# Nanobody mutations against a Gemmatimonadota four-helix bundle protein

Target, a four-helix bundle protein from Gemmatimonadota: MPPTLTPDTLSDRLIDFGAAVCEAIRELPKGLVTNHLARQVIRSATSPAANYAEARSAESRRDFVHKMQVCLKELRETSLWLRFAARLGGPKAEVGALEAECQELIAVFVRSINTAKASGSQRRGATS

Starting nanobody, numbered sequentially like the target: EVQLVESGGGLVQAGGSLRLSCVASGIPFLSLELAWYRQPPGNERDWVATIRFRRTDYADSVKGRFTVSRDNAKNTLYLQMNSLEPEDTATYYCWDQRTDIWGQGTLVTVSS

Backbone model:
């Protein structure tokens, strides 16, 4: 049976993703445009791991959801920059693999946010 | 058209070593997460090892004896198996997480 996705394994997955993006971006052709792209994507690709670490220490369900939404926003931005990298001479196989992983992570955060919101709605639904 | 093909299996005596390979074709890239599984005769498929980027994880039964690795340029996943035991006898499969595609398997038989 493959390992189950847990908070620890998700944290490791985000760290691995950020590191892999940083490594792939170093292979971009050098130039003004690609240097600016690299700075943007390095920030956006590493931020989800940091924000997820904060979400795991959230003080409330609302705080948790907010921090998870920041992770999601940064993952979506990273997806955009990876699409740029592919068009600007990035290593196609690795960038493609990272874009696909980014989409899976986006889906994980969308589901987690929806679950957290649904739990709150269920409790409020018990009161008139 | 999209295929994972394992090779390197065979008959080996206990204490011996084998290196398995899994080559992907028909896809431009492998996912960050790749794994080895095995199915002993008459049993269910068991997880053996996973590699995600540079991080590796192993089932307790193979820790210290098996090493998983990958070569992205060759779209290839490897499993180095040392100090083989008869209970390692199984058909070994590779798995690509993103595509959810399995190879056809390679048989490893460890004689006592």
């Amino acid at each position: 049976m493959p390992p189950t996705l847990t908070p620890d394994t998700l944290s490791d997955r985000l760290i691995d993703f950020g590191a892999a993006v940083c490594e792939a971006i170093r292979e971009l052709p050098k130039g003004l445009v690609t240097n600016h792209l690299a700075r943007q994507v390095i920030r956006s690709a590493t931020s989800p791991a940091a924000n997820y670490a904060e979400a795991r220490s959230a003080e409330s369900r609302r705080d948790f959801v907010h921090k998870m939404q920041v992770c999601l926003k940064e993952l979506r931005e990273t997806s955009l920059w990876l699409r740029f990298a592919a068009r600007l001479g990035g290593p196609k196989a690795e960038v493609g693999a990272l874009e696909a992983e980014c989409q899976e992570l986006i889906a994980v955060f969308v589901r987690s946010i929806n679950t957290a919101k649904a739990s709150g709605s269920q409790r409020r639904g018990a009161t008139s | 058209e999209v295929q994972l093909v394992e090779s390197g299996g065979g008959l080996v005596q206990a204490g011996g070593s084998l290196r398995l390979s899994c080559v992907a074709s028909g896809i431009p890239f492998l996912s960050l997460e790749l794994a080895w599984y095995r199915q002993p005769p008459g049993n269910e498929r068991d997880w053996v090892a996973t590699i995600r980027f540079r991080r590796t994880d192993y089932a307790d039964s193979v820790k210290g004896r098996f090493t998983v690795s990958r070569d992205n340029a060759k779209n290839t996943l490897y499993l180095q198996m040392n100090s083989l035991e008869p209970e390692d006898t199984a058909t070994y499969y590779c798995w690509d997480q993103r595509t959810d595609i399995w190879g056809q398997g390679t048989l490893v038989t460890v004689s006592s």

All structures and binding outcomes described here were predicted by computation, not measured.

## Trial 1: F to I at position 53, R to S at position 55

The predicted effect was negative relative to the starting design, the first baseline. In the nanobody's CDR2 loop, F53 had rested against target A19, A20 and E23, while R55 formed a salt bridge with target D12. The mutant could not be placed reliably, perhaps because it gave up both a broad ring and a charge pair.

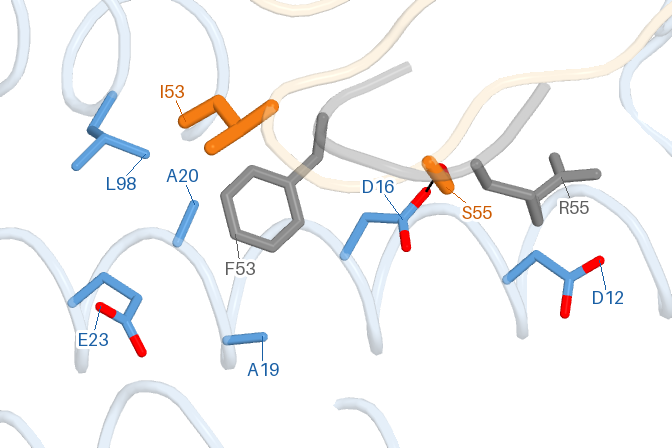
F53 to I and R55 to S near target D12, A20 and E23, with old side chains gray, new ones orange and target residues blue. In every panel, a dashed line is a polar contact in that particular model; the text goes by what most predictions agree on, which may be fewer bonds.

## Trial 2: L to H at position 32, R to Y at position 52, R to G at position 98

This variant was a poorer predicted binder. L32 in CDR1 had contacted target A20, L98 and E101, and R98 in CDR3 had lain against target A100. R52 in CDR2 had paired with target E101 despite the like charge of target R13 nearby. With all three replaced, no dependable binding geometry emerged.

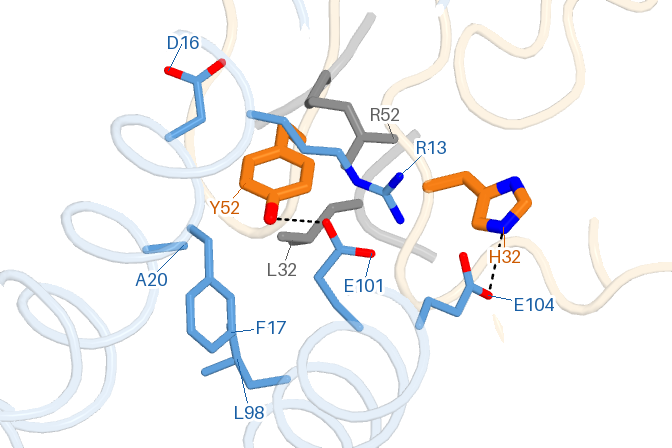
R52 to Y and L32 to H near target R13, A20, L98 and E101.

## Trial 3: T to N at position 50, R to I at position 52

These mutations were predicted to diminish binding, and the model settled on no clear arrangement. T50 in CDR2 had only grazed target P3, so the likelier cost was the R52 salt bridge to target E101, which isoleucine cannot form.

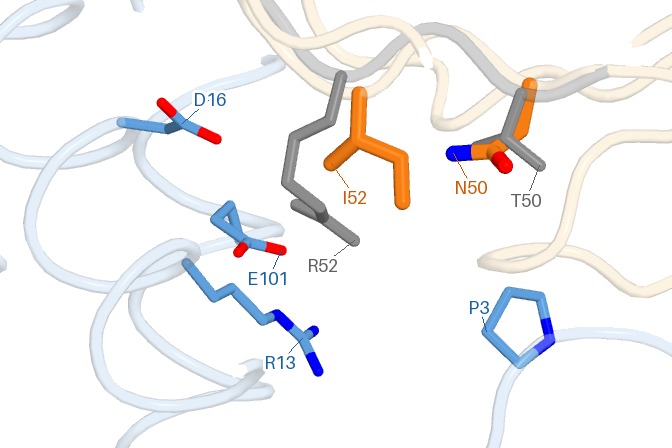
R52 to I and T50 to N, overlaid on the baseline pose, near target P3, R13 and E101.

## Trial 4: F to Y at position 29, L to P at position 32, F to L at position 53

The calculation strongly favored this variant, which became the baseline. Y29 in CDR1 kept the phenylalanine's contacts with target A93, G96 and A97, small residues that let a ring lie close to a helix. The nanobody shifted, however: P32 now met target A100 and E101, while L53 left the area around target A20 for target L98 and E101, which L32 had previously touched.

Nanobody D57 reached target P3, and framework N72 gained contact with target A93 and a hydrogen bond to target E94. Nanobody Q97 lost its hydrogen bond to target E104. Rigid proline and smaller leucine may have let the loops seat differently, but no single mutation can be credited.

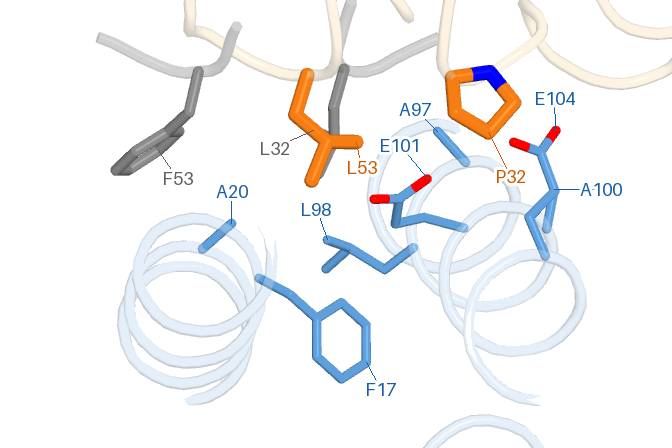
F53 to L and L32 to P near target A20, L98, A100 and E101.

## Trial 5: L to D at position 30, P to L at position 32, R to T at position 54

The predicted effect was strongly negative, with no reliable placement. L30 in CDR1 had merely brushed target A97, but P32 had sat against target A100 and E101, and R54 in CDR2 had bridged to target E23 and E94. Removing a positive charge and adding a negative one probably suited this acidic surface poorly.

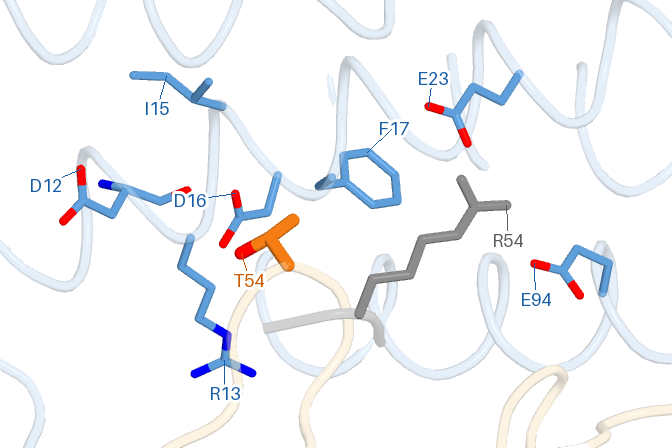
R54 to T, overlaid on the baseline pose, near target E23 and E94.

## Trial 6: D to N at position 57, R to S at position 98

This pair was predicted to boost binding and was carried into the new baseline. Nanobody R98 had made only glancing contact with target E104, whereas the short S98 formed a hydrogen bond to it. N57 in CDR2 kept the aspartate's contact with target P3 while shedding a negative charge. Either change, or both, could account for the gain.

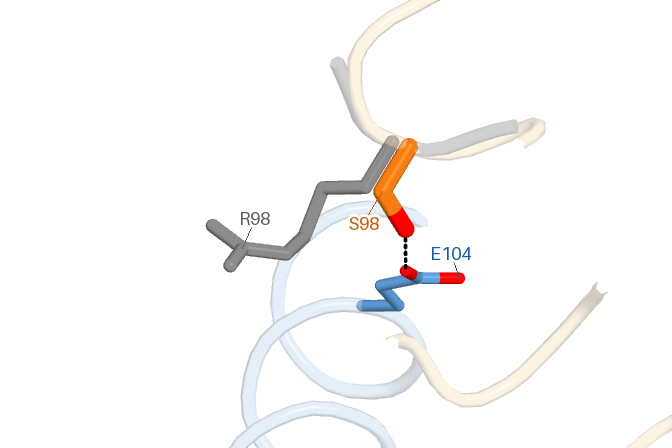
R98 to S beside target E104.

## Trial 7: L to F at position 30, R to G at position 54

The variant was a much poorer predicted binder. Neither F30 nor G54 held a lasting contact, so the light touch on target A97 and the salt bridge to target E23 disappeared. Nanobody T50 also left target P3, and N72 lost its hydrogen bond to target E94, suggesting a wider loosening.

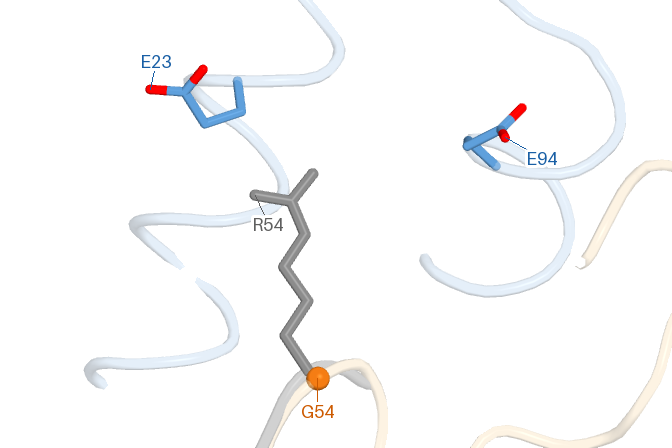
R54 to G near target E23 and E94.

## Trial 8: Y to Q at position 29, P to K at position 32, S to K at position 98

The calculation strongly disfavored this combination and could not position it with confidence. Flexible polar chains replaced the Y29 ring, the compact P32 and the S98 hydroxyl that bonded to target E104. Adding two lysines near target glutamates apparently could not make up for the lost fit.

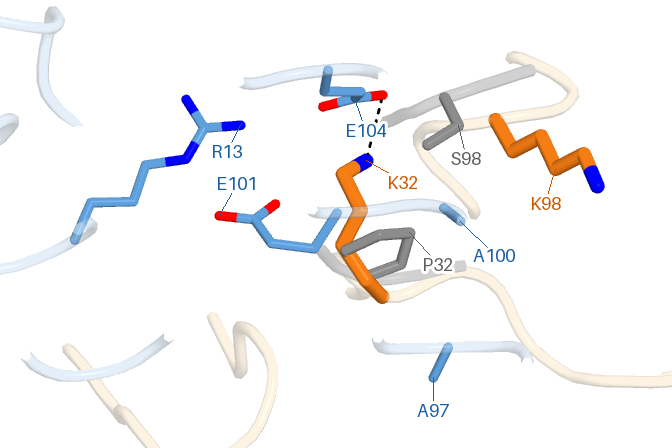
P32 to K and S98 to K near target A100, E101 and E104.

## Trial 9: Y to L at position 29, R to I at position 54

These mutations were predicted to be highly deleterious, and no convincing complex formed. Leucine lacks the flat face that Y29 presented to target A93, G96 and A97, and isoleucine cannot pair with target E23 as R54 did. Either loss could have been responsible.

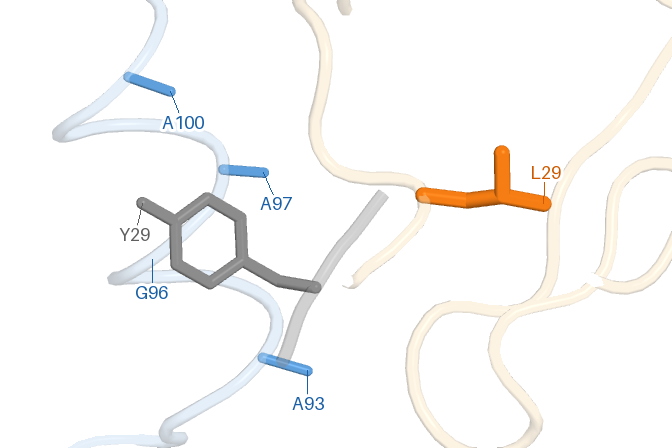
Y29 to L, overlaid on the baseline pose, near target A93, G96 and A97.

## Trial 10: R to V at position 54, R to A at position 55

Predicted binding diminished sharply. R54 had paired with target E23, while R55 had lain along target D12 and D16, forming a salt bridge with the latter. V54 made no persistent contact and A55 only skimmed D16, consistent with these acids needing long, positively charged partners.

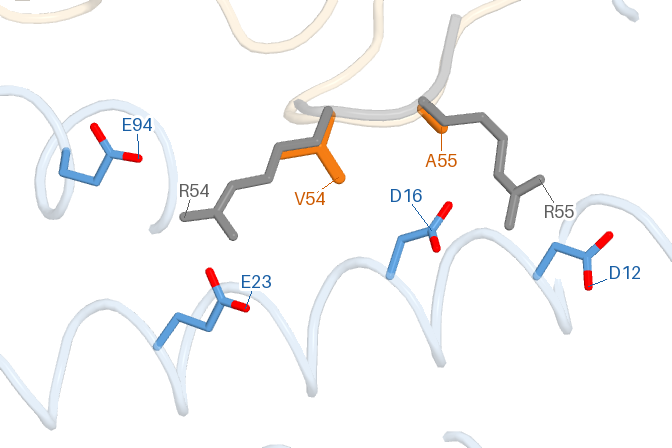
R55 to A and R54 to V near target D12, D16 and E23.

## Trial 11: R to E at position 52, N to D at position 57

The predicted effect was markedly negative, leaving the nanobody without a well-defined position. In this baseline R52 bridged to both target E101 and E104, so a glutamate there would probably be repelled, even with target R13 nearby. The other mutation restored the earlier negative charge beside target P3.

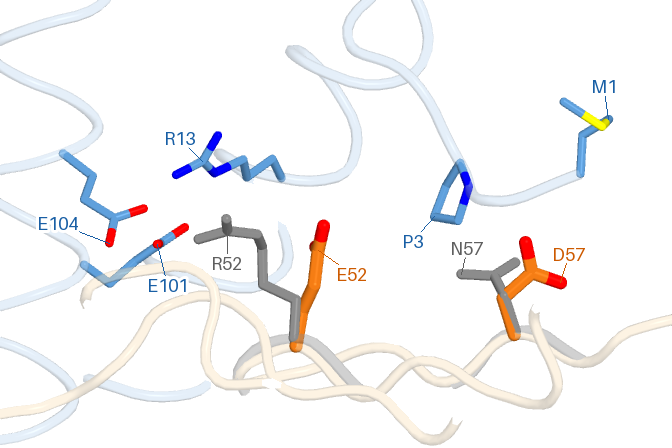
R52 to E and N57 to D, overlaid on the baseline pose, near target P3, R13, E101 and E104.

## Trial 12: L to G at position 30, S to N at position 98

This pair was heavily disfavored by the calculation. N98 only brushed target E104, losing the serine's hydrogen bond, and G30 lightly touched target A93, G96 and A97. Nanobody Y29 lost contact with target A97, and T50 with target P3. Glycine may have loosened CDR1, though these modest changes do not fully explain so large a drop.

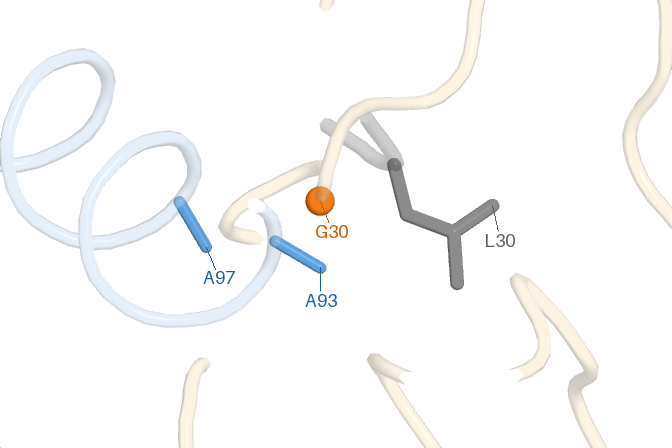
L30 to G near target A93 and A97.

## Trial 13: R to F at position 52, L to R at position 53

The result was a far poorer predicted binder with no trustworthy placement. Phenylalanine could not replace the R52 salt bridges, and arginine put a charge where L53 had met hydrophobic target L98. Net charge was unchanged, suggesting that the location of the charge matters.

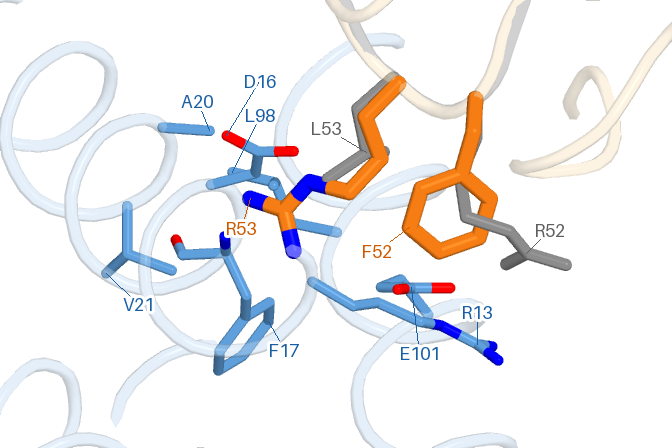
L53 to R and R52 to F, overlaid on the baseline pose, near target R13, L98 and E101.

## Trial 14: Y to V at position 29, R to P at position 52

These mutations were predicted to diminish binding greatly, and the complex remained ill defined. Valine offers less surface than Y29 had spread over target A93, G96 and A97. Proline removed the charge facing target E101 and E104 and may also have distorted CDR2.

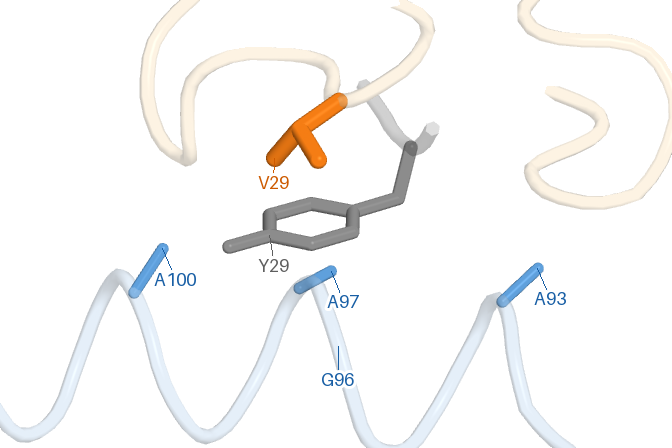
Y29 to V, overlaid on the baseline pose, near target A93, G96 and A97.

## Trial 15: Y to A at position 29, R to Q at position 52, L to E at position 53

The combination was predicted to be severely deleterious and yielded no credible arrangement. Alanine removed the Y29 ring, and glutamine, though polar, lacks the charge of R52. Glutamate brought an acid to where L53 had touched target L98 and E101, a likely mismatch with both.

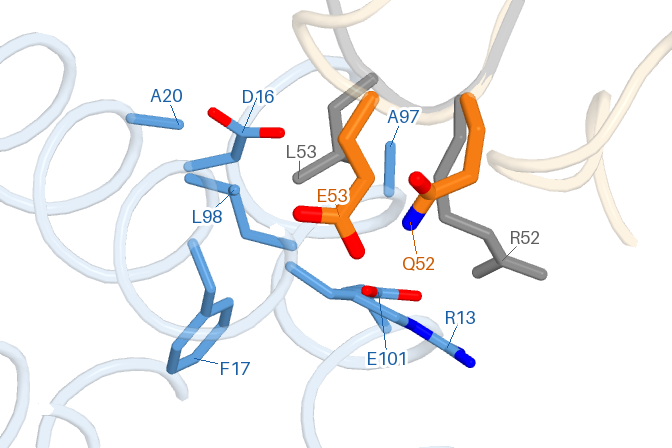
R52 to Q and L53 to E, overlaid on the baseline pose, near target R13, L98 and E101.

## Trial 16: L to N at position 30, R to Y at position 52, R to Q at position 54

The calculation strongly disfavored this variant, whose position on the target was uncertain. L30 had offered little direct contact, but the two arginines had paired with target E23, E101 and E104. Neutral hydrogen-bond donors seemed inadequate substitutes.

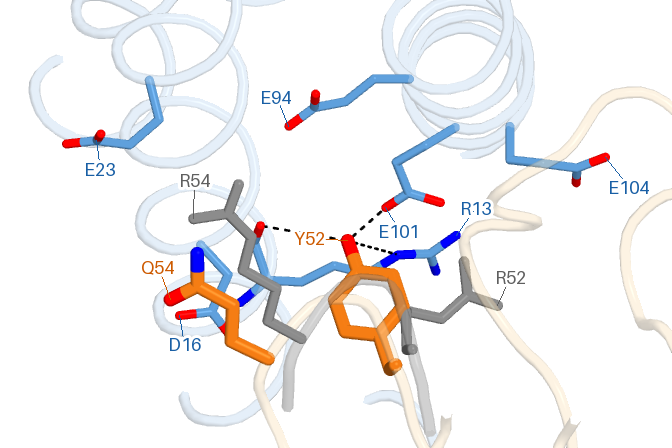
R52 to Y and R54 to Q near target E23, E101 and E104.

## Trial 17: Y to S at position 29, L to F at position 30, R to T at position 54

The predicted effect was large and negative. S29 only grazed target A93 and G96, and F30 made no steady contact, so the neighboring ring did not stand in for Y29. T54 lost the link to target E23. Nanobody T50 also lost its packing against target P3, as did R52 against target E101.

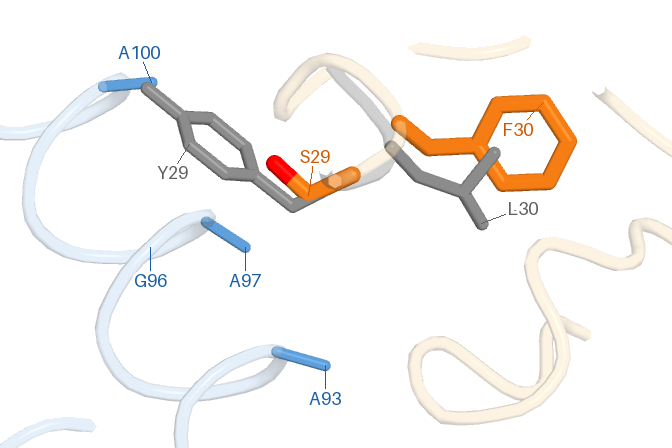
Y29 to S and L30 to F near target A93, G96 and A97.

## Trial 18: L to N at position 30, Q to R at position 97

This variant was a poorer predicted binder. Q97 in CDR3 had hardly reached target E104, whereas R97 bridged to target E101 and E104 but also pressed against positively charged target R13. N30, like the leucine, made only light contact.

The nanobody shifted: its Y37 gained contact with target P2, R52 with target D16 and L53 with target F17. Meanwhile its Y29 left target A97, and framework W47 left target M1 and P2. The new salt bridges apparently did not offset the repulsion and lost packing, although N30 may share the blame.

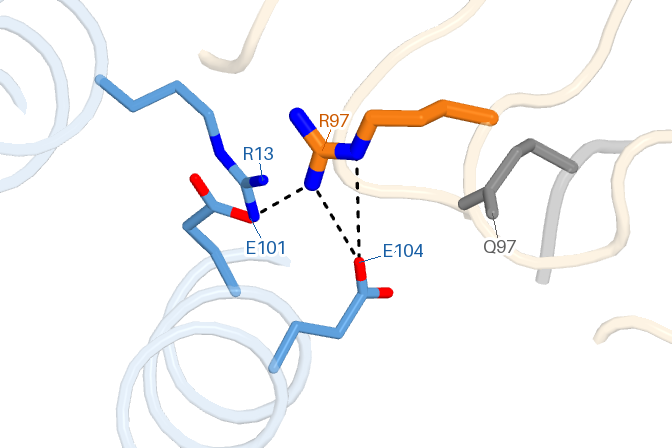
Q97 to R near target R13, E101 and E104.

## Trial 19: Y to H at position 29, S to Y at position 98

The pair was predicted to be deleterious. H29 preserved the ring contacts with target A93, G96 and A97 and added a hydrogen bond to the G96 backbone. Y98 lay against target E104 and hydrogen-bonded to target E101 instead. Elsewhere, nanobody R52 lost its salt bridge to target E104, T50 its contact with target P3, and R55 its packing against target D12. The bulky tyrosine may have disturbed R52, but its effect was not isolated.

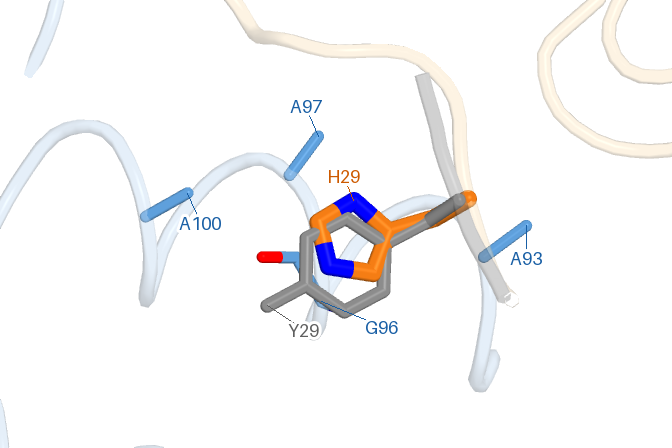
Y29 to H near target A93, G96 and A97.

## What the target wants from a binder

The best design came from trial 6 and carried Y29, P32, L53, N57 and S98 in place of the starting residues. It was a far better predicted binder than the start, with a moderately confident interface.

Final nanobody: EVQLVESGGGLVQAGGSLRLSCVASGIPYLSPELAWYRQPPGNERDWVATIRLRRTNYADSVKGRFTVSRDNAKNTLYLQMNSLEPEDTATYYCWDQSTDIWGQGTLVTVSS

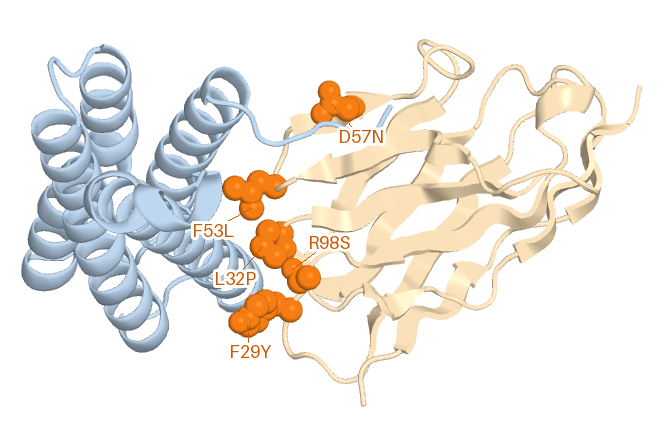
The final complex, with the target pale blue, the nanobody pale orange and side chains that differ from the start as orange spheres.

Because mutations came in groups, preferences at single positions are inferences. The predictions favor three CDR2 arginines facing the target's acids: R52 for E101 and E104, R54 for E23, and R55 for D16. Every variant that replaced one of them was a poorer predicted binder.

They also favor close packing on the nanobody's side of the interface: a flat ring, Y29, over target A93, G96 and A97, compact P32 against target A100 and E101, and hydrophobic L53 against target L98. Small, polar S98 suits target E104, while neutral N57 joins W47 and T50 at the target's N-terminus and N72 bonds to target E94. L30 is best retained, since every variant replacing it was disfavored, though its slight contact does not explain why.

The calculations argue against added acidic side chains, nonaromatic residues at position 29, and charges at positions 32 and 53. Additional salt bridges or hydrogen bonds brought no predicted gain when established contacts were lost alongside them.